A histidine that helps hold the catalytic metal lay at the heart of the site chosen on peptide deformylase from Alphaproteobacteria, the enzyme that removes the formyl group from new proteins. All structures and binding outcomes here were computed predictions, not measurements.

Target sequence: MSKLQMKLCGDLVLREKCAPITEITPEILSTMDEMIGMMRDQSGVGLAAPQVGMLQRFLVMMNPDTEQVFKMINPKIISRSADTSTMEEGCLSVLGPDNLPVYANVTRPASVVVEWTDENGAPQGAEMSGLPARIVQHETDHLDGILFIDYLTPVRREMVMRKVRKHKA

Starting minibinder: DELLEKYKRARKQIERIHERNRERLSKEEKEKLERFRKEFEEAFNSGDPERFEEIRKEFREFKKKFLLY

In silico complex, binder last:
């Protein structure tokens, strides 16, 4: 059983900028393994460190097409396509009444180039498109205190926040 | 053994999608979830990992509308 607790919208930790990792510690590695467990248990495709209360720049994600799991330390999006894609997003940290996730349409670059350090300390990079591109942008935003609701129009954000304010854990 | 763990995971995923999306699932999507539940159970009970994997691939495409990022 995971010892981690999911942080929810309203918790200030979700609005903080995470610190870069200069040393890959056993705690970071153990936390990433626990996060993968939480991600699988919750049928999610991504989870970032601040969602479990850690203000360090790491995340886990899964490519929904291949089911490949990524452990990303110090991920950085180094380029973004000019073309965009609009899709519904939901987040385990953004819940409305009855613990139901709130979904909303978000427009993002359709593809990105991302670089990161893997769990073994090796440099990695990839060009991602489609769902993997959206997932990695969503998760890296968390590392900068950005939630998907920040991209919504004022009217849509207020509709979402109305539901969030009614949340009862 | 390995098939059992995959089956438990698939059941949990179906239950979570239904629970989390009960206010936004269409009648057709609810029926499809029930069909997946039954098909996974039948493949598991018959000990058919190839059939199980076929169902899992179809379910993976269905799940894309309900992803949590």
């Amino acid at each position: 059983m995971s010892k981690l607790q999911m942080k929810l919208c309203g918790d200030l930790v979700l609005r903080e900028k995470c610190a870069p990792i200069t040393e890959i510690t056993p705690e970071i590695l153990s936390t990433m393994d626990e996060m993968i467990g939480m991600m699988r248990d919750q049928s999610g495709v991504g989870l970032a460190a601040p969602q479990v209360g850690m203000l360090q720049r790491f995340l886990v994600m899964m490519n929904p097409d291949t089911e490949q799991v990524f452990k990303m330390i110090n991920p950085k999006i180094i380029s973004r396509s000019a073309d965009t894609s609009t899709m519904e997003e939901g987040c385990l940290s953004v819940l409305g009444p009855d613990n139901l996730p709130v979904y909303a349409n978000v427009t993002r670059p359709a593809s990105v180039v991302v670089e990161w350090t893997d769990e073994n300390g090796a440099p990695q990079g990839a060009e991602m498109s489609g769902l993997p591109a959206r997932i990695v942008q969503h998760e890296t935003d968390h590392l900068d205190g950005i939630l998907f609701i920040d991209y919504l129009t004022p009217v849509r954000r207020e509709m979402v926040m109305r539901k969030v304010r009614k949340h009862k854990a | 053994d390995e098939l059992l763990e995959k089956y438990k995971r698939a059941r949990k995923q179906i239950e979570r999608i239904h629970e989390r999306n009960r206010e936004r699932l269409s009648k057709e999507e609810k029926e499809k979830l029930e069909r997946f539940r039954k098909e996974f159970e039948e493949a598991f009970n018959s000990g058919d990992p190839e059939r199980f994997e076929e169902i899992r691939k179809e379910f993976r495409e269905f799940k894309k509308k309900f992803l949590l990022y």

The 69-residue binder met the target through its first helix, its third helix and a short C-terminal tail, which reached that histidine, H138. Each step applied one or more substitutions to the working design, the best so far, and was judged against it.

## Step 1: F66->L

F66->L was predicted to be damaging. At the end of helix 3, both residues made the same backbone hydrogen bond to target Y103, but binder L68 lost its packing against target C91. The ring may have helped position the tail.

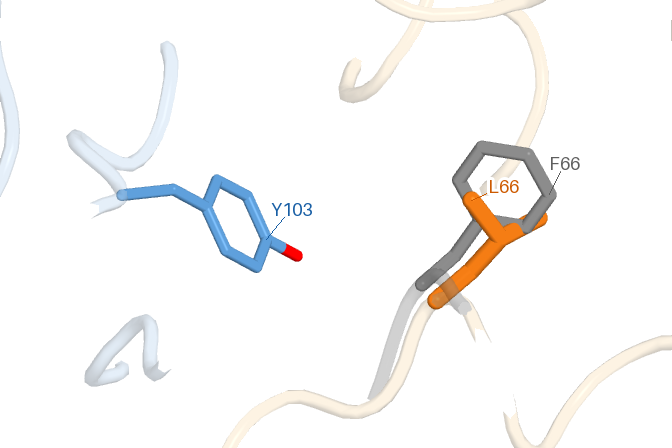
F66->L near target Y103, with the old side chain in gray, the new one in orange and target residues in blue. Each close-up shows one of several predicted models, with close polar atoms joined by dashes; the text follows the consensus of the predictions, so the two can differ.

## Step 2: R24->N/Y69->I

R24->N/Y69->I was expected to hurt badly. In helix 1, R24 had formed a salt bridge with target E88 and packed against Y103, whereas asparagine made no lasting contact. Terminal Y69 had rested against target E89, R134, I135 and H138, with backbone hydrogen bonds to G90 and H138. Isoleucine touched only V45 and R134. Either loss could have contributed.

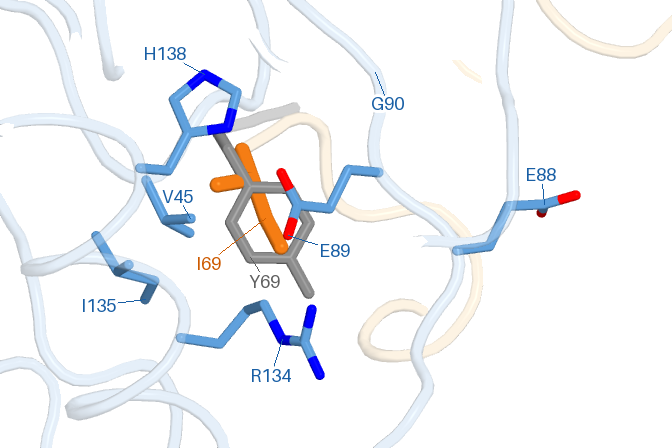
Y69->I with target V45, E88, E89, G90, R134, I135 and H138.

## Step 3: R9->Y/R16->V

R9->Y/R16->V was predicted to be advantageous, and the pair entered the working design. In helix 1, R9 had lacked a stable partner, while tyrosine packed against target R40. Valine gave up the hydrogen bond from R16 to the target D41 backbone but lay against Q42 and S43. Closer packing plausibly outweighed the lost polar contacts, though neither substitution could be credited alone.

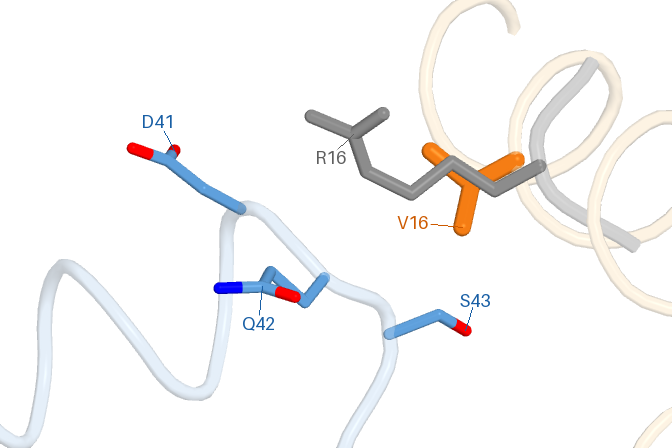
R16->V beside target D41, Q42 and S43.

## Step 4: R22->Q

The helix 1 substitution R22->Q was predicted to be harmless but was not adopted. Arginine had packed against target L100, which glutamine only grazed, suggesting that this contact mattered little.

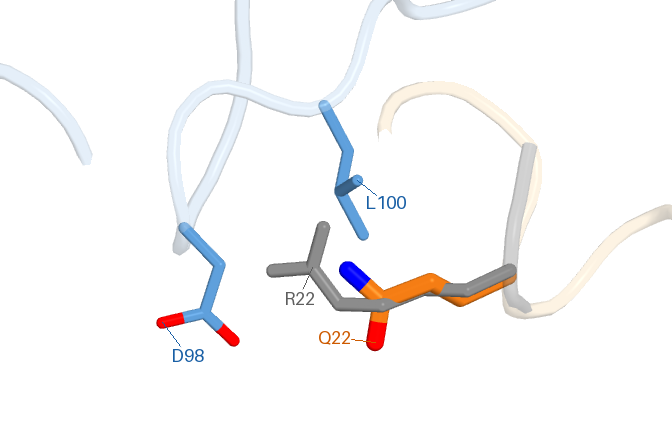
R22->Q near target D98 and L100.

## Step 5: R24->F

R24->F was expected to hurt. Phenylalanine still packed against target Y103 but could not pair with E88. Binder N21 gained a hydrogen bond to Y103 while F66 lost its own. Packing apparently could not replace the salt bridge.

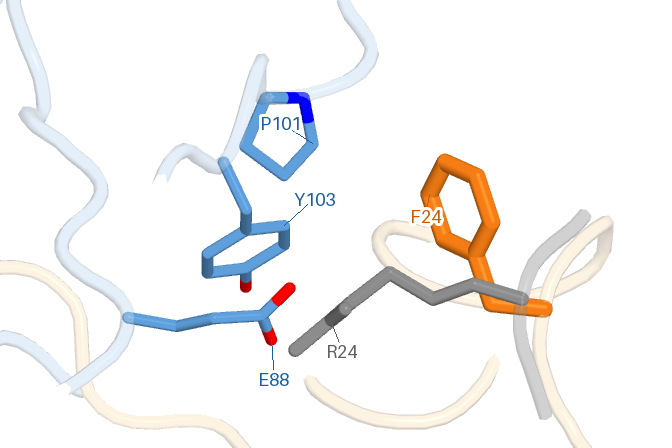
R24->F with target E88, P101 and Y103.

## Step 6: N21->F

For N21->F, in helix 1, the predicted effect was harmful. The ring packed against target Y103, which asparagine had scarcely reached, but binder F66 lost its backbone hydrogen bond to that tyrosine. The added bulk may have disturbed the approach to the tail.

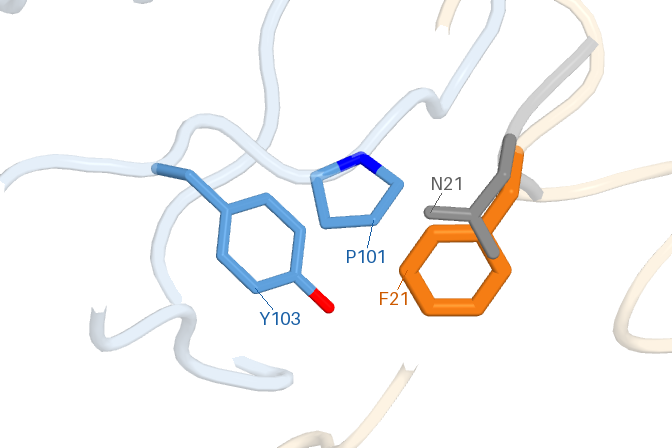
N21->F beside target P101 and Y103.

## Step 7: E23->L/R24->W

E23->L/R24->W was predicted to be severely damaging. Leucine retained packing on target L100 and removed a negative charge near D98, while tryptophan covered L100 and Y103. The salt bridge to E88 disappeared again, a likely cost, although the two effects were not separated.

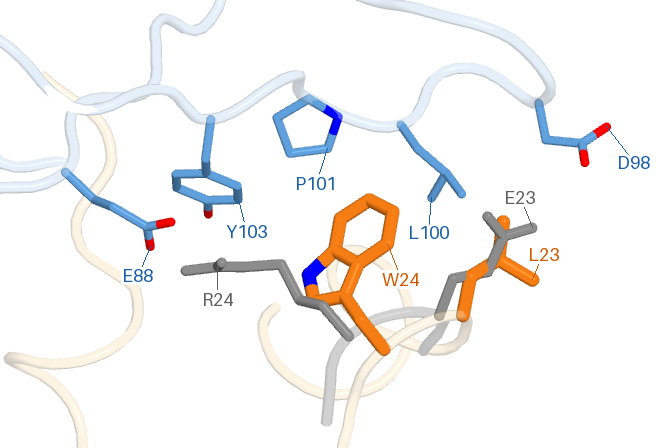
E23->L/R24->W with target E88, D98, L100, P101 and Y103.

## Step 8: R20->K/Y69->L

R20->K/Y69->L was predicted to be tolerated, leaving the working design unchanged. In helix 1, lysine preserved the arginine's hydrogen bond to target Q42 and its packing on P101. Leucine kept the terminal contacts with target E89, R134 and H138 and the backbone bond to G90, losing I135 but adding a bond to H138. Both seemed to reproduce most of the original roles.

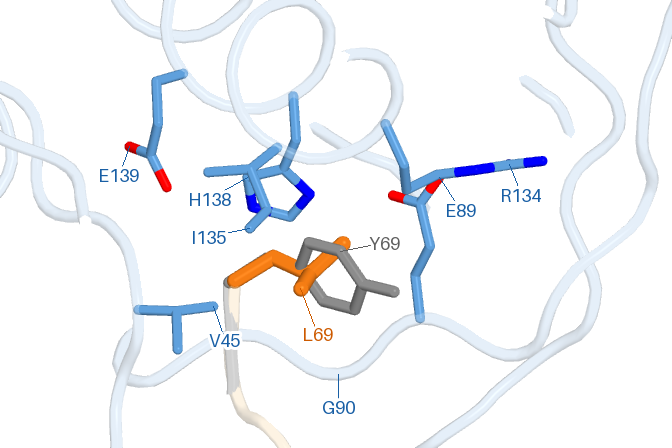
Y69->L with target V45, E89, G90, R134, I135, H138 and E139.

## Step 9: R20->E/L68->F

R20->E/L68->F was expected to hurt substantially. Glutamate hydrogen-bonded to target S43 instead of Q42 and left P101. In the tail, phenylalanine kept the leucine's backbone bond to target V45 and its packing on G90, L92, P101 and Y103, and also reached S43. Binder F66 and L67, however, lost contacts with target Y103 and L131, respectively. Charge reversal, crowding or both may have been responsible.

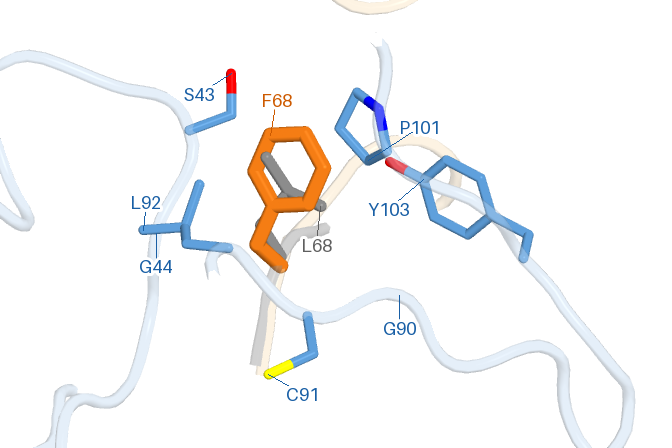
L68->F among target S43, G44, G90, C91, L92, P101 and Y103.

## Step 10: Y9->I/V16->F

The prediction for Y9->I/V16->F was a harmful change. Isoleucine hardly reached target R40, where tyrosine had packed. Phenylalanine stayed on target Q42 but exchanged S43 for L92, and binder R20 lost its hydrogen bond to Q42. Less reach at position 9 or more bulk at 16 could explain the result.

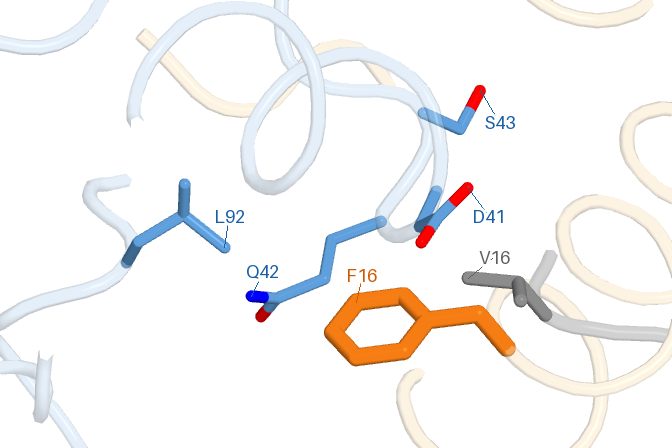
V16->F with target D41, Q42, S43 and L92.

## Step 11: R24->V

R24->V was predicted to be damaging. The short side chain held neither target E88 nor Y103, and a salt bridge between binder R22 and target D98 did not compensate. Together with step 5, this pointed to a need for a long, positively charged residue here.

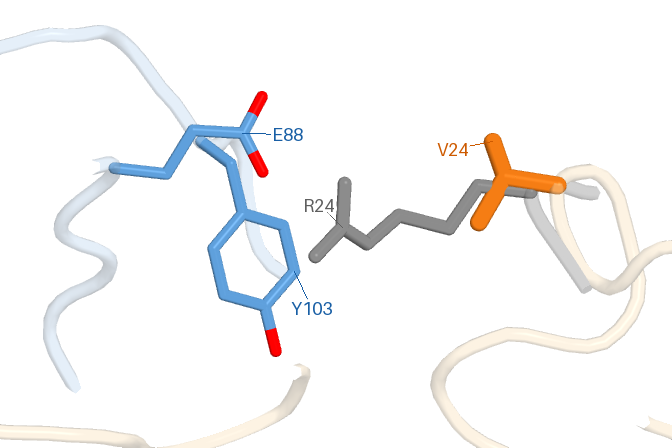
R24->V near target E88 and Y103.

## Step 12: R24->P/L68->I

R24->P/L68->I was predicted to be very harmful. Proline, which tends to disrupt helices, lost both target E88 and Y103, although binder R22 took over those partners. Isoleucine kept the backbone bond to target V45 but traded G90 and Y103 for C91, and binder F66 lost its bond to Y103. A distorted helix and a reseated tail were both plausible causes.

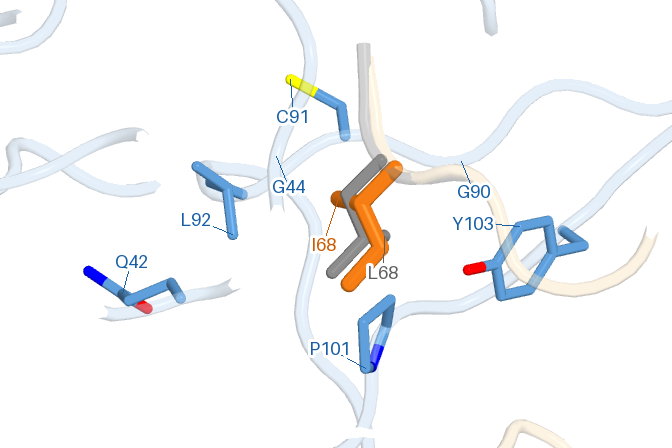
L68->I among target Q42, G44, G90, C91, L92, P101 and Y103.

## Step 13: R22->I

R22->I was expected to make little difference and was not carried forward. Isoleucine packed against target L100 as arginine had. As in step 4, the positive charge appeared dispensable.

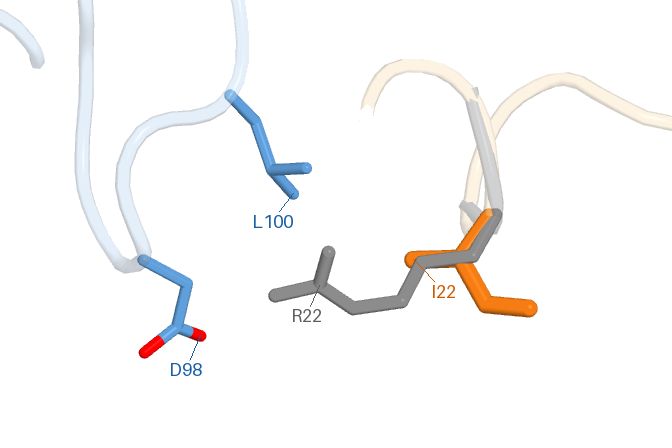
R22->I near target D98 and L100.

## Step 14: R60->Y

R60->Y was predicted to be helpful and joined the working design. In helix 3, arginine had formed a salt bridge with target E67 and a hydrogen bond to the D65 backbone. Tyrosine instead packed against P64, D65 and L131, a partly nonpolar patch that probably suited a ring. Binder R56, already paired with target E67, took over the backbone bond, and binder Y9 gained packing on target M62 and E67.

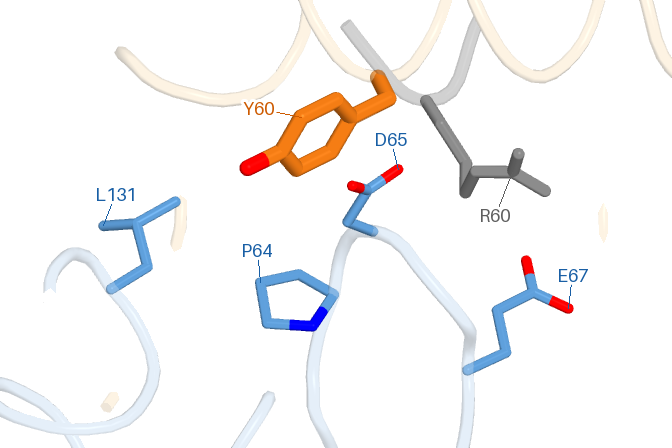
R60->Y with target P64, D65, E67 and L131.

## Step 15: R24->M/Y69->H

R24->M/Y69->H was expected to hurt considerably. Methionine kept target Y103 but not the salt bridge to E88. Histidine retained most terminal contacts, losing target E89 while gaining V45 and a backbone bond to L92, and binder L67 lost its bond to Y103. Removing R24 probably contributed, so the histidine's share remained uncertain.

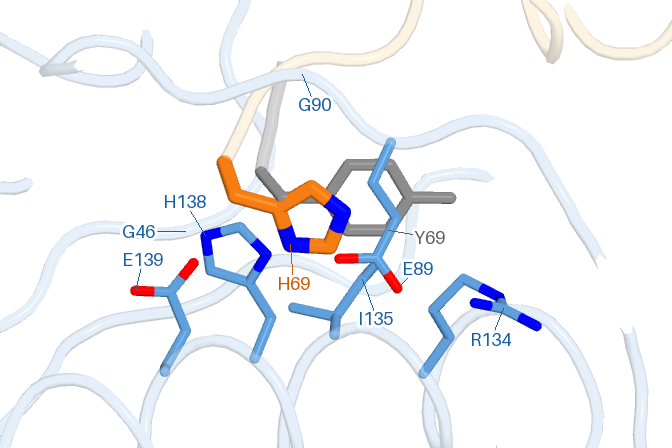
Y69->H with target G46, E89, G90, R134, I135, H138 and E139.

## Step 16: Y69->M

On its own, Y69->M was predicted to be tolerated, and the working design kept tyrosine. Methionine matched its packing on target E89, R134, I135 and H138 and its backbone bond to G90. This pocket apparently required neither a ring nor a hydroxyl group.

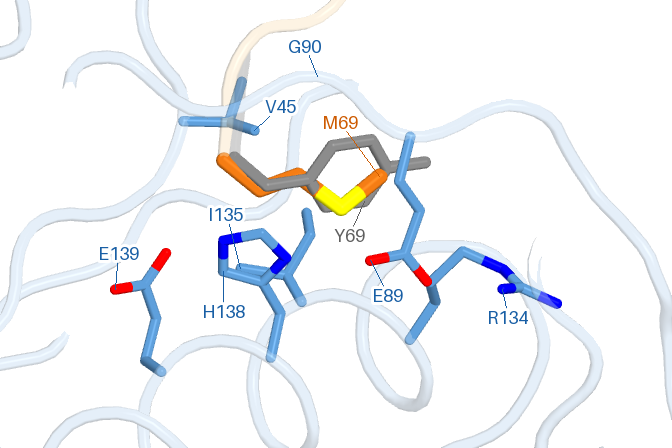
Y69->M with target V45, E89, G90, R134, I135, H138 and E139.

## Step 17: Y9->D

Y9->D was predicted to be highly damaging. Tyrosine had spanned target R40, M62 and E67, and aspartate held none of them. Binder R56 and L67 also lost hydrogen bonds, while K12 gained a salt bridge to target D41. A short, charged side chain seemed unable to cover this surface.

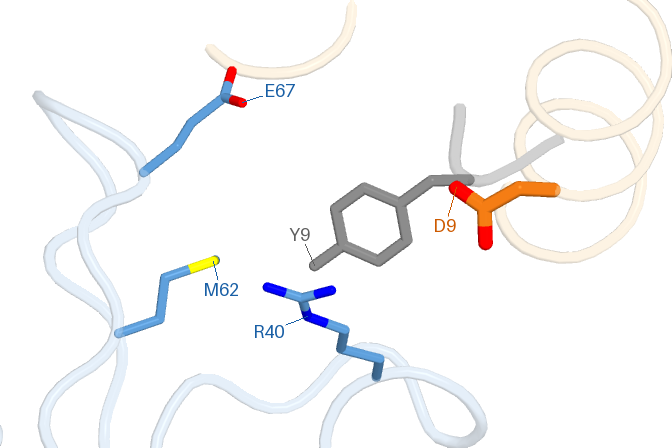
Y9->D near target R40, M62 and E67.

## Step 18: R56->H

R56->H, in helix 3, was expected to hurt sharply. Arginine had packed against target E67, formed a salt bridge with it and bonded to the D65 backbone. Histidine offered only a hydrogen bond to E67, probably lacking the reach and charge for this acidic patch.

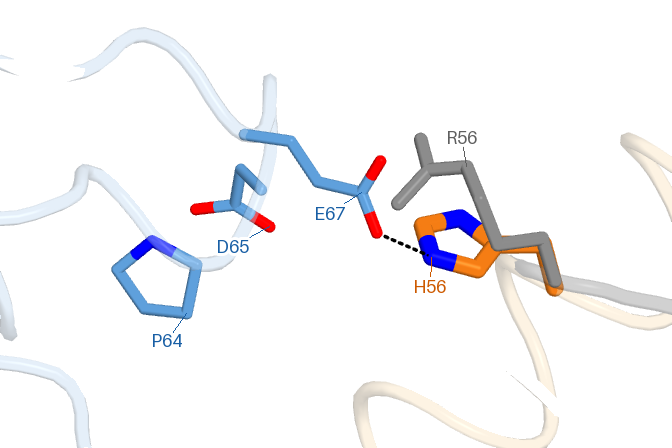
R56->H with target P64, D65 and E67.

## What the predictions favored

The best design carried R9->Y/R16->V/R60->Y. It was predicted to bind far better than the start, with a confidently modelled interface.

Final sequence: DELLEKYKYARKQIEVIHERNRERLSKEEKEKLERFRKEFEEAFNSGDPERFEEIRKEFYEFKKKFLLY

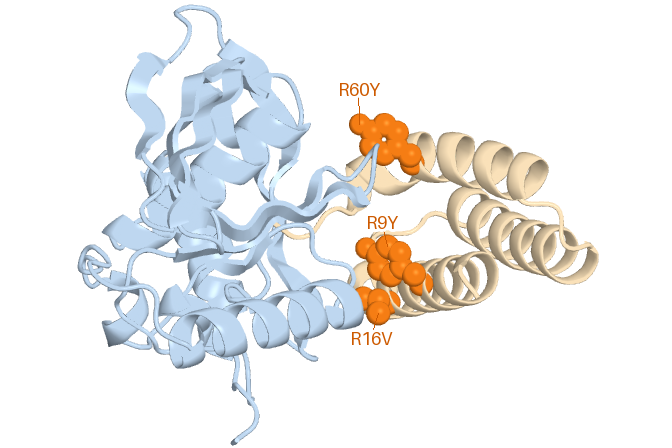
The final complex, with the target in pale blue, the binder in pale orange and side chains that differ from the start as orange spheres.

The predictions favored arginine at binder positions 24 and 56, facing target E88 and E67, and tyrosine at 9 and 60, covering the surfaces around target M62 and P64. Valine at 16 and arginine or lysine at 20 suited the region around target Q42, although these were tested only in paired substitutions. Position 22 was permissive.

At the C-terminus, the favored arrangement kept F66 and L68, with tail backbone bonds to target V45 and G90. Position 69 accepted tyrosine, methionine or, in a paired substitution, leucine against target H138.

The predictions argued against removing either key arginine, placing aspartate at 9, adding a ring at 21 or shrinking F66 to leucine. Glutamate at 20, phenylalanine at 16, replacements for L68, and isoleucine or histidine at 69 also warranted caution, though each fared poorly only alongside another substitution.